# A nanobody against a Methylobacterium AraC family transcriptional regulator

Target sequence: MSDYIWERRLLRAGHQLSNIEHGHLPIGTVAYSCGFSSQAHFSRRFKAHHGMTPSEFRQAALEVAR

Starting nanobody, numbered sequentially along the chain: QVQLVESGGGSVQAGGSLRLSCAASGSTSSINAMAWFRQAPGKGREGVAVIIGGPTYADAVKGRFTISQDNAKNTLYLQMNSLKPEDTAMYYCAALAPDRIRRVGGRPVFSWYWGQGTQVTVSS

Predicted complex (target, then binder):
Amino acid sequence: MSDYIWERRLLRAGHQLSNIEHGHLPIGTVAYSCGFSSQAHFSRRFKAHHGMTPSEFRQAALEVAR
Amino acid sequence: QVQLVESGGGSVQAGGSLRLSCAASGSTSSINAMAWFRQAPGKGREGVAVIIGGPTYADAVKGRFTISQDNAKNTLYLQMNSLKPEDTAMYYCAALAPDRIRRVGGRPVFSWYWGQGTQVTVSS
Repeated sequence: MSDYIWERRLLRAGHQLSNIEHGHLPIGTVAYSCGFSSQAHFSRRFKAHHGMTPSEFRQAALEVAR
Repeated sequence: QVQLVESGGGSVQAGGSLRLSCAASGSTSSINAMAWFRQAPGKGREGVAVIIGGPTYADAVKGRFTISQDNAKNTLYLQMNSLKPEDTAMYYCAALAPDRIRRVGGRPVFSWYWGQGTQVTVSS
């Protein structure tokens, strides 16, 4: 159960970070909006799940869409 | 090492449709993002669409092109509808994996893996 909830939170965070309309939002704001209480914890879980840090993930999306 | 092979390019009249495919092989389980770029004669290479988390599109193709991939992430697609002469270009499949991410001055720098390209020609 808890793994399912964390997976959904990390998938939602990925969608938020890849959205160029949200490129101005701080990483911490995205983390909190997805239910994380710590940006450091978020970044570790995000990288474990997505293979990239949140900032790398966002930058890759922006490089294509610009 | 990741190898990418595009197919599905061709010639079509304006208003038509084409579907591009990109087969990935090699160390595909490590791929973090896949994308389509394009390059028209005499111009720089520009982004078209990327899947990373979800799909993101360049403004010029929004609403006309759809990027997708299979569940195994071995094949990337680009459905191109309502094609215009301005879409004429060599289309490249690209992939990003951890070994292609470097840091220069604390900023990430990406060296995408590239396919050979497939030509799309749209005549009026």

All structures and binding effects described here come from computed models of the complex, not from measurements.

## The CDR loops and the target face around Met52 and Phe57

The first mutant is Pro98Asn/Arg107Pro, in the binder's CDR3. Pro98 only grazes target Gly51, and Arg107 has no steady partner. The predicted outcome is a large loss of affinity, so the starting design remains the current lead. No reliable pose emerges. The old contacts do not explain this, although removing one proline and adding another could reshape the loop.

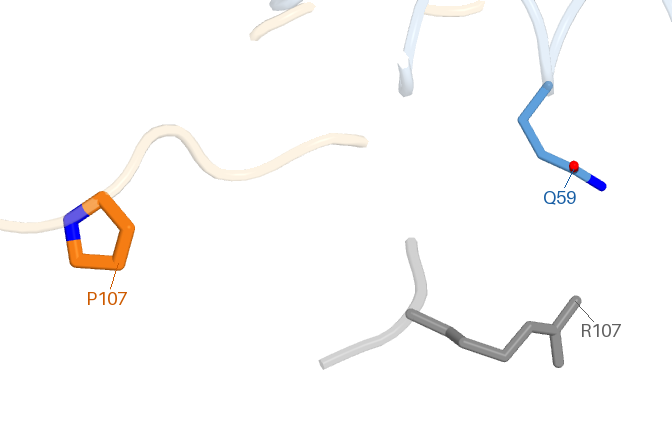
Arg107Pro is overlaid on the lead's pose near target Gln59, with the old side chain gray, the new one orange and the target blue. Dashes in these pictures mark polar contacts in a single prediction; a bond that most other predictions lack is treated as absent in the text.

Ile52Met/Tyr57Leu changes CDR2. Binder Ile52 rests against target Met52, Phe57 and Ala61 and makes a backbone hydrogen bond to Ser18, while binder Tyr57 brushes target Ala65. In silico, the pair should leave affinity about the same, and it is not kept. The new methionine meets target Phe57, Ala60 and Ala61 without the hydrogen bond. The leucine still skims target Ala65, which binder Ala58 now contacts. Position 52 seems to accept another hydrophobic side chain.

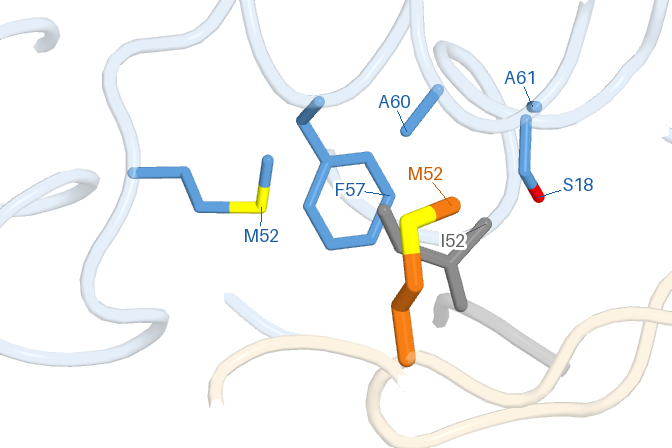
Ile52Met is shown with target Ser18, Met52, Phe57, Ala60 and Ala61.

Gly53Val/Ile101His replaces a glycine lying lightly against target Gly14, His15 and Phe57, and an isoleucine packed against target Met52 and Glu56. The predicted binding outlook is strongly negative. The mutant cannot be placed with confidence. Valine may crowd a tight spot, or histidine may be too polar for the target methionine.

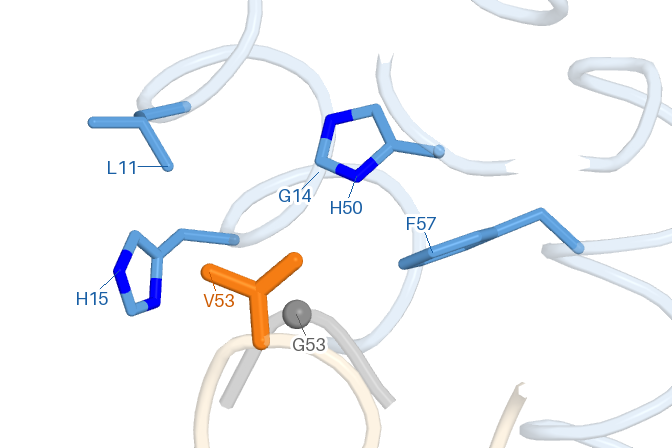
Gly53Val is shown with target Leu11, Gly14, His15, His50 and Phe57.

Gly53Pro/Ile101Thr alters the same positions and contacts. If these substitutions are introduced, binding is expected to weaken sharply. Again there is no dependable pose. Both mutants take away glycine's backbone freedom and some of isoleucine's hydrophobic surface, and either loss could be responsible.

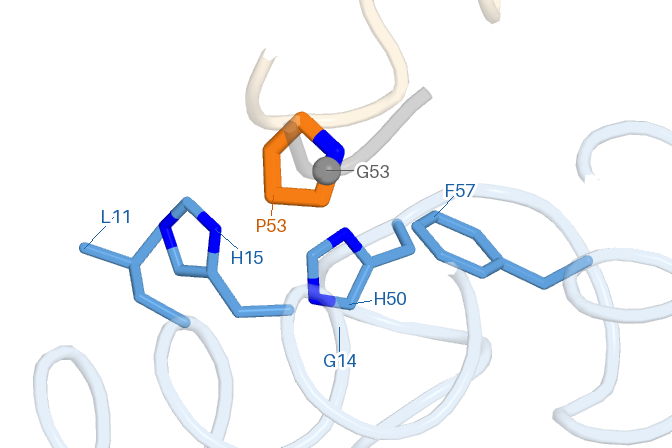
Gly53Pro is shown with target Leu11, Gly14, His15, His50 and Phe57.

Asn32Ser/Ile52Lys changes the isoleucine beside target Phe57, along with a CDR1 asparagine that touches target Met52 and hydrogen-bonds to the backbone of target His50. The computed effect is highly unfavorable for binding. The model finds no convincing arrangement, plausibly because burying lysine's charge in a hydrophobic patch is costly. Serine may also be too short to keep the hydrogen bond.

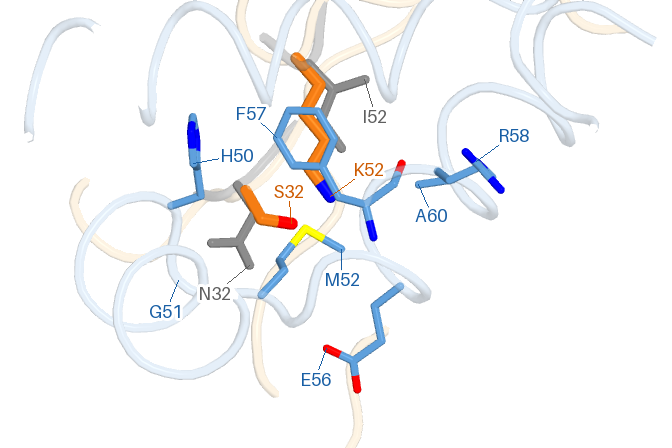
Asn32Ser/Ile52Lys is overlaid on the lead's pose near target His50, Met52 and Phe57.

In Ile101Met/Phe110Tyr, the original isoleucine contacts target Met52 and Glu56, and the phenylalanine lies along target Glu56, Gln59, Ala60 and Glu63. Predicted binding is much weaker than for the current lead. Although both substitutions look conservative, no trustworthy pose results. Isoleucine's branched shape may matter, or tyrosine's hydroxyl may not fit against the helix.

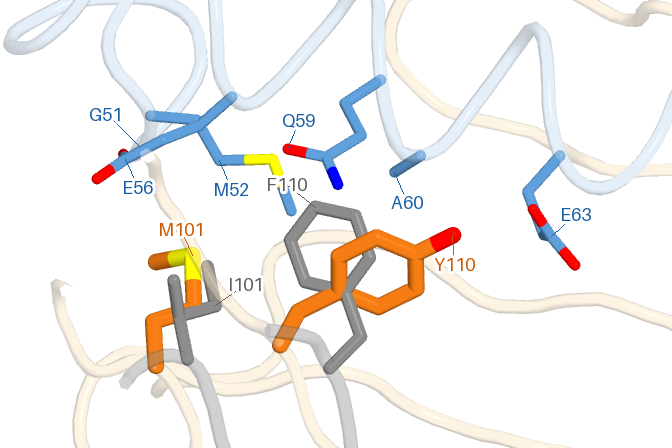
Ile101Met/Phe110Tyr is shown with target Met52, Glu56, Gln59, Ala60 and Glu63.

Ile52Leu/Gly54Ser changes the isoleucine on the target's Met52 and Phe57 patch and a glycine that skims target His15 and Ser18. The prediction is essentially no change in affinity, and the lead stays. Leucine contacts target Phe57, Ala60 and Ala61, serine keeps glycine's light touch, and binder Trp112 loses target Val64. As with methionine, hydrophobic character at position 52 appears to count for more than exact shape.

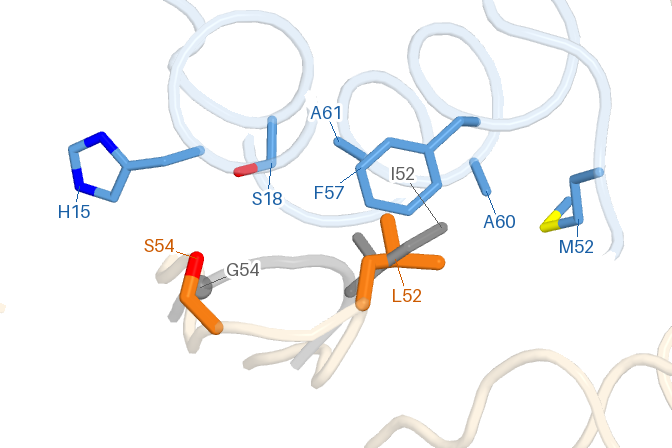
Ile52Leu/Gly54Ser is shown with target His15, Ser18, Met52, Phe57, Ala60 and Ala61.

## The rim of the interface and the hydrophobic patch

Gly54Asn/Leu96Lys replaces two lightly engaged binder residues, Gly54 near target His15 and Ser18, and Leu96 near target Met52 and Ala60. In silico, this should lower affinity greatly. The bound position becomes uncertain. Lysine may be poorly suited to those nonpolar neighbors, though the asparagine could contribute.

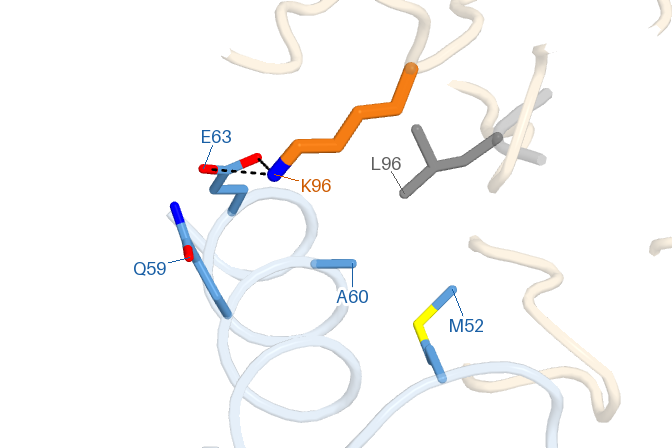
Leu96Lys is shown with target Met52, Gln59, Ala60 and Glu63.

Tyr57Met/Pro98Ile changes residues that only brush target Ala65 and Gly51, respectively. The modelled outlook for binding is very poor, and no reliable complex forms. Both mutants that remove Pro98 fare badly, which hints that its ring holds CDR3 in shape, but neither tests it alone.

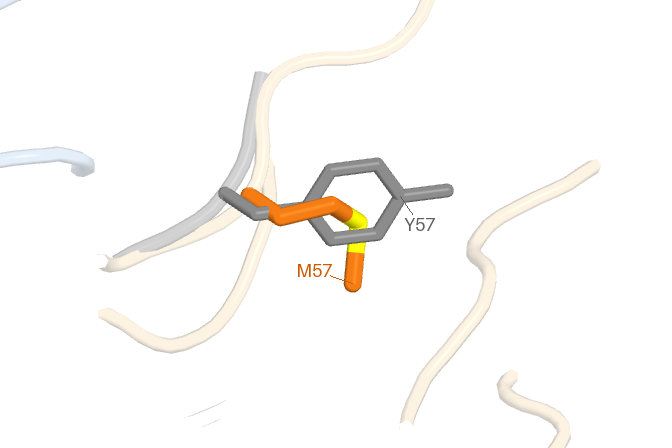
Tyr57Met is overlaid on the lead's pose, with no target residue close enough to draw.

Asn32Tyr/Ile52Asn returns to the binder residues that flank target Met52 and hydrogen-bond to target His50 and Ser18. With this pair introduced, binding is expected to fall steeply. The pose is unresolved. Asparagine, like lysine, probably suits the hydrophobic patch poorly, and tyrosine may be too bulky at position 32.

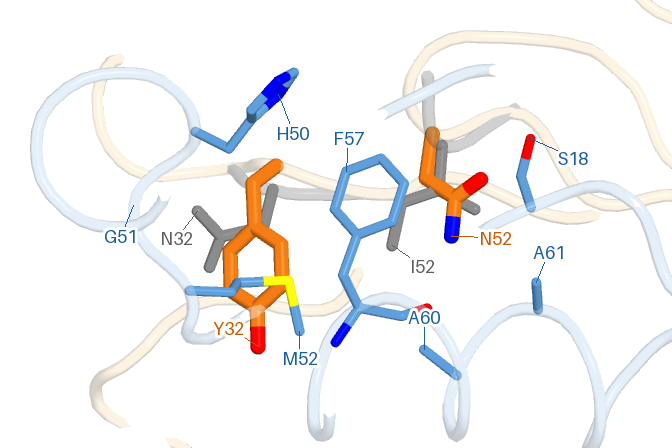
Asn32Tyr/Ile52Asn is overlaid on the lead's pose near target Ser18, His50, Met52 and Phe57.

Gly54Thr/Trp112Lys replaces the glycine near target His15 and Ser18 and a tryptophan resting on target Val64. The predicted effect is very unfavorable, with no credible pose. Lysine is probably a poor substitute for a broad ring against valine, and branched threonine may strain CDR2.

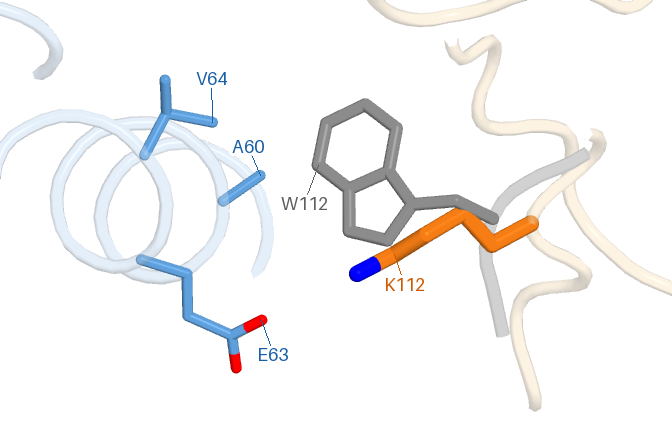
Trp112Lys is overlaid on the lead's pose near target Ala60, Glu63 and Val64.

Gly54Glu/Leu96Ala changes that glycine again, together with the leucine that grazes target Met52 and Ala60. Computed binding is greatly weakened relative to the current lead. No new contacts can be assigned reliably. Position 54 may have room only for small residues such as serine, or Leu96 may support the binder's own loop.

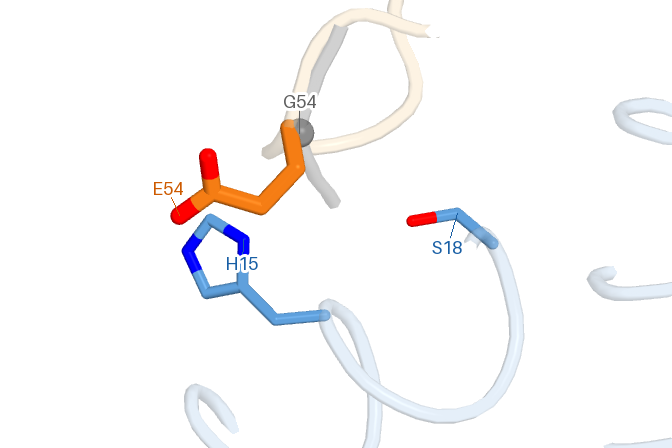
Gly54Glu is overlaid on the lead's pose near target His15 and Ser18.

## CDR3 along the target's C-terminal helix

In Pro108Ile/Phe110Ile, the original proline sits against target Glu56 and Gln59, and the phenylalanine spans those residues plus target Ala60 and Glu63. The predicted outcome is a gain of affinity, and this mutant becomes the current lead.

Binder Ile108 keeps proline's partners, reaches target Ser55 and makes a backbone hydrogen bond to target Gln59. Binder Ile110 covers only target Gln59 and Ala60. Elsewhere, binder Trp112 gains target Ala60, while binder Thr56 loses its hydrogen bond to the backbone of target Ser18. Freeing a backbone NH and trimming a ring may let the loop settle against the helix, but the two effects cannot be separated.

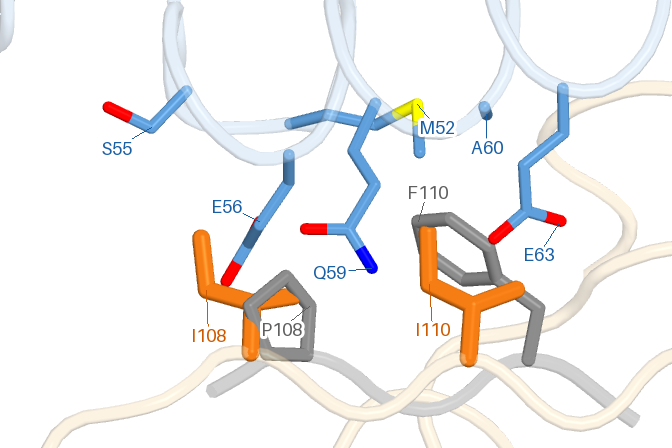
Pro108Ile/Phe110Ile is shown with target Ser55, Glu56, Gln59, Ala60 and Glu63.

Leu96Trp/Trp112Tyr is made on this new lead, where Leu96 skims target Met52 and Ala60, and Trp112 lies on target Ala60 and Val64 and hydrogen-bonds to Glu63. In silico, affinity should drop markedly. The model gives no secure placement. Tyrosine may fail to reproduce the indole's packing and hydrogen bond, or a tryptophan at position 96 may crowd the interface.

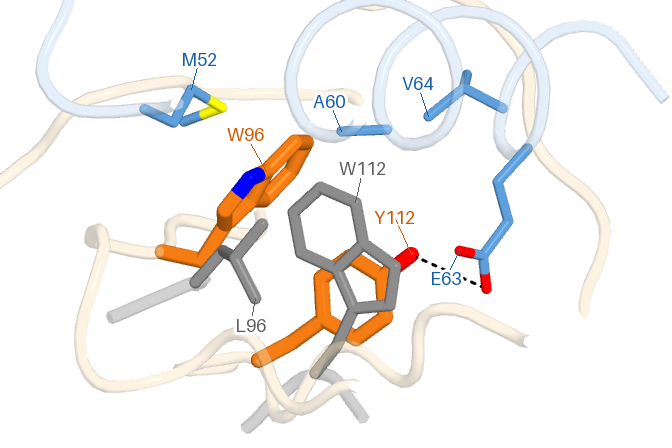
Leu96Trp/Trp112Tyr is shown with target Met52, Ala60, Glu63 and Val64.

Val50Ile/Ile110Met changes a valine touching target Val64 and the isoleucine on target Gln59 and Ala60. The predicted outlook is neutral, so neither substitution is carried forward. Binder Ile50 adds target Ala60 and Ala61, and binder Met110 adds target Glu56, but binder Trp112 loses target Val64. The gains and the loss may simply offset each other.

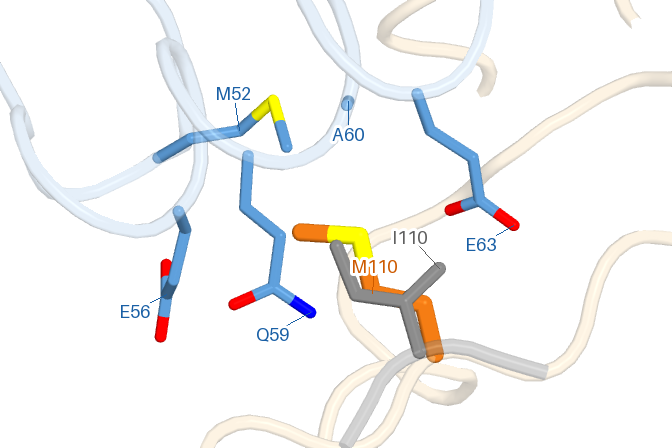
Ile110Met is shown with target Met52, Glu56, Gln59, Ala60 and Glu63.

## CDR1, the end of CDR2 and the middle of CDR3

In Asn32Asp/Tyr57Trp, the lead's asparagine rests on target Met52 and its tyrosine hardly reaches target Ala65. If the pair is introduced, binding is predicted to improve, and it becomes the current lead.

Binder Asp32 stays on target Met52, but Trp57 occupies a different site, against target Gly14, His15 and Phe57. Binder Thr56 now meets target His49 and His50 and hydrogen-bonds to the latter, while binder Ile108 loses its backbone bond to target Gln59. These changes suggest that the binder has shifted on the target. Because target Gly14 has no side chain, it may leave a hollow that suits a flat indole.

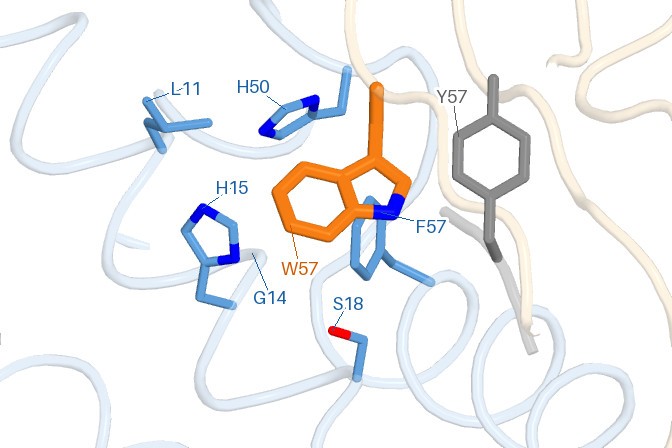
Tyr57Trp is shown with target Leu11, Gly14, His15, His50 and Phe57, with the earlier binder overlaid on the new pose.

Gly105Arg/Ile108Val changes a glycine with no steady target partner and the isoleucine against target Ser55, Glu56 and Gln59. The computed effect is favorable for binding, and both substitutions join the current lead. Valine keeps the same partners, and arginine makes no lasting contact. Binder Phe37 gains target Glu63, and binder Trp57 gains target His50. A small adjustment of the pose is possible, but contacts at the substituted positions do not explain the gain.

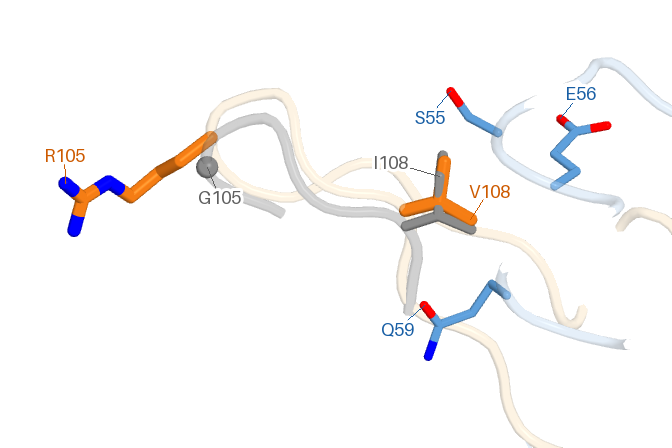
Gly105Arg/Ile108Val is shown with target Ser55, Glu56 and Gln59.

Trp57Tyr/Arg105Gly restores two starting residues. In the lead, Trp57 nestles among target Leu11, Gly14, His15, His50 and Phe57, while binder Arg105 has no steady partner. Predicted binding is far weaker than for the current lead, which stays. Tyrosine goes back to grazing target Ala65. Binder Thr56 loses target His49 and its hydrogen bond to His50, and binder Phe37 loses target Glu63. Since position 105 makes no steady contact in either form, losing the tryptophan is the likelier cause.

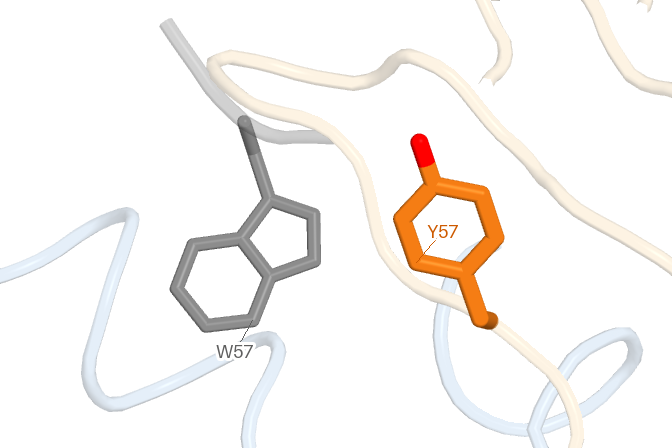
Trp57Tyr is shown with the earlier binder overlaid on the new pose and no target residue close enough to draw.

Thr56His/Arg103Ser replaces the threonine engaged with target His49 and His50 and an arginine that now only brushes target Ser55. The predicted outcome is a large loss of affinity, and the mutant is not kept. Neither new residue holds a target contact, and binder Trp57 loses target Gly14, His50 and Phe57. Binder Ile52 regains target Ala61 and binder Trp112 regains target Val64, apparently without compensating. Histidine may be too large for threonine's place and so dislodge the neighboring tryptophan, although Arg103Ser could contribute.

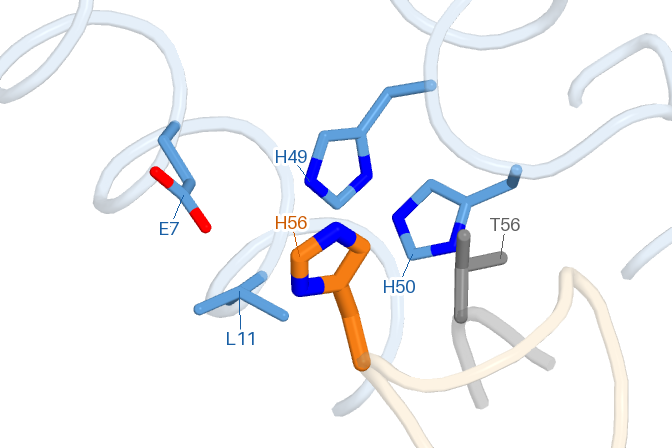
Thr56His is shown with target Glu7, Leu11, His49 and His50.

## The whole interface

The best design overall carries Asn32Asp/Tyr57Trp/Gly105Arg/Pro108Val/Phe110Ile. It is predicted to bind far better than the starting nanobody, and its interface is modelled with confidence.

Final sequence: QVQLVESGGGSVQAGGSLRLSCAASGSTSSIDAMAWFRQAPGKGREGVAVIIGGPTWADAVKGRFTISQDNAKNTLYLQMNSLKPEDTAMYYCAALAPDRIRRVRGRVVISWYWGQGTQVTVSS

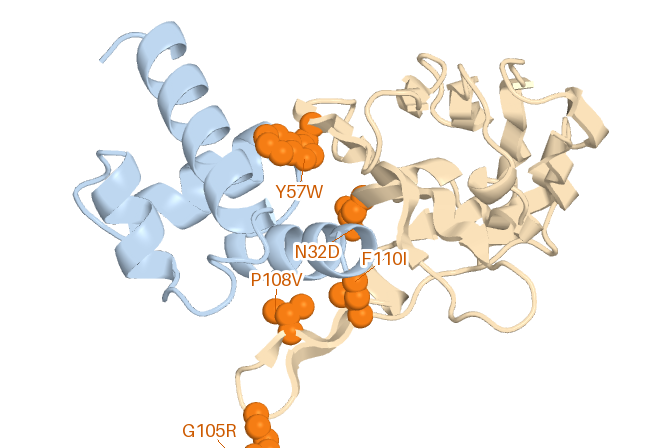
The final complex is shown with the target pale blue, the binder pale orange and side chains that differ from the start as orange spheres.

In CDR2, the predictions favor tryptophan at binder position 57, against target Leu11, Gly14, His15, His50 and Phe57. Beside it they favor a small hydrogen-bonding residue, Thr56, at target His49 and His50. Binder position 52 suits a hydrophobic side chain over target Met52 and Phe57, and position 32 accommodates asparagine or aspartate next to that methionine.

Along the target helix from Ser55 to Val64, the models favor aliphatic side chains at binder positions 108 and 110. They retain Trp112, which combines packing against target Ala60 with a hydrogen bond to Glu63, while binder Phe37 and Val50 cover target Val64.

The predictions argue against polar or charged residues at binder position 52, anything larger than serine at 54, and replacement of Gly53, Leu96, Pro98, Ile101 or Trp112. Several of these hardly touch the target, so a light contact does not show that a position is free to change. Every mutant pairs two substitutions, which makes each of these preferences an inference.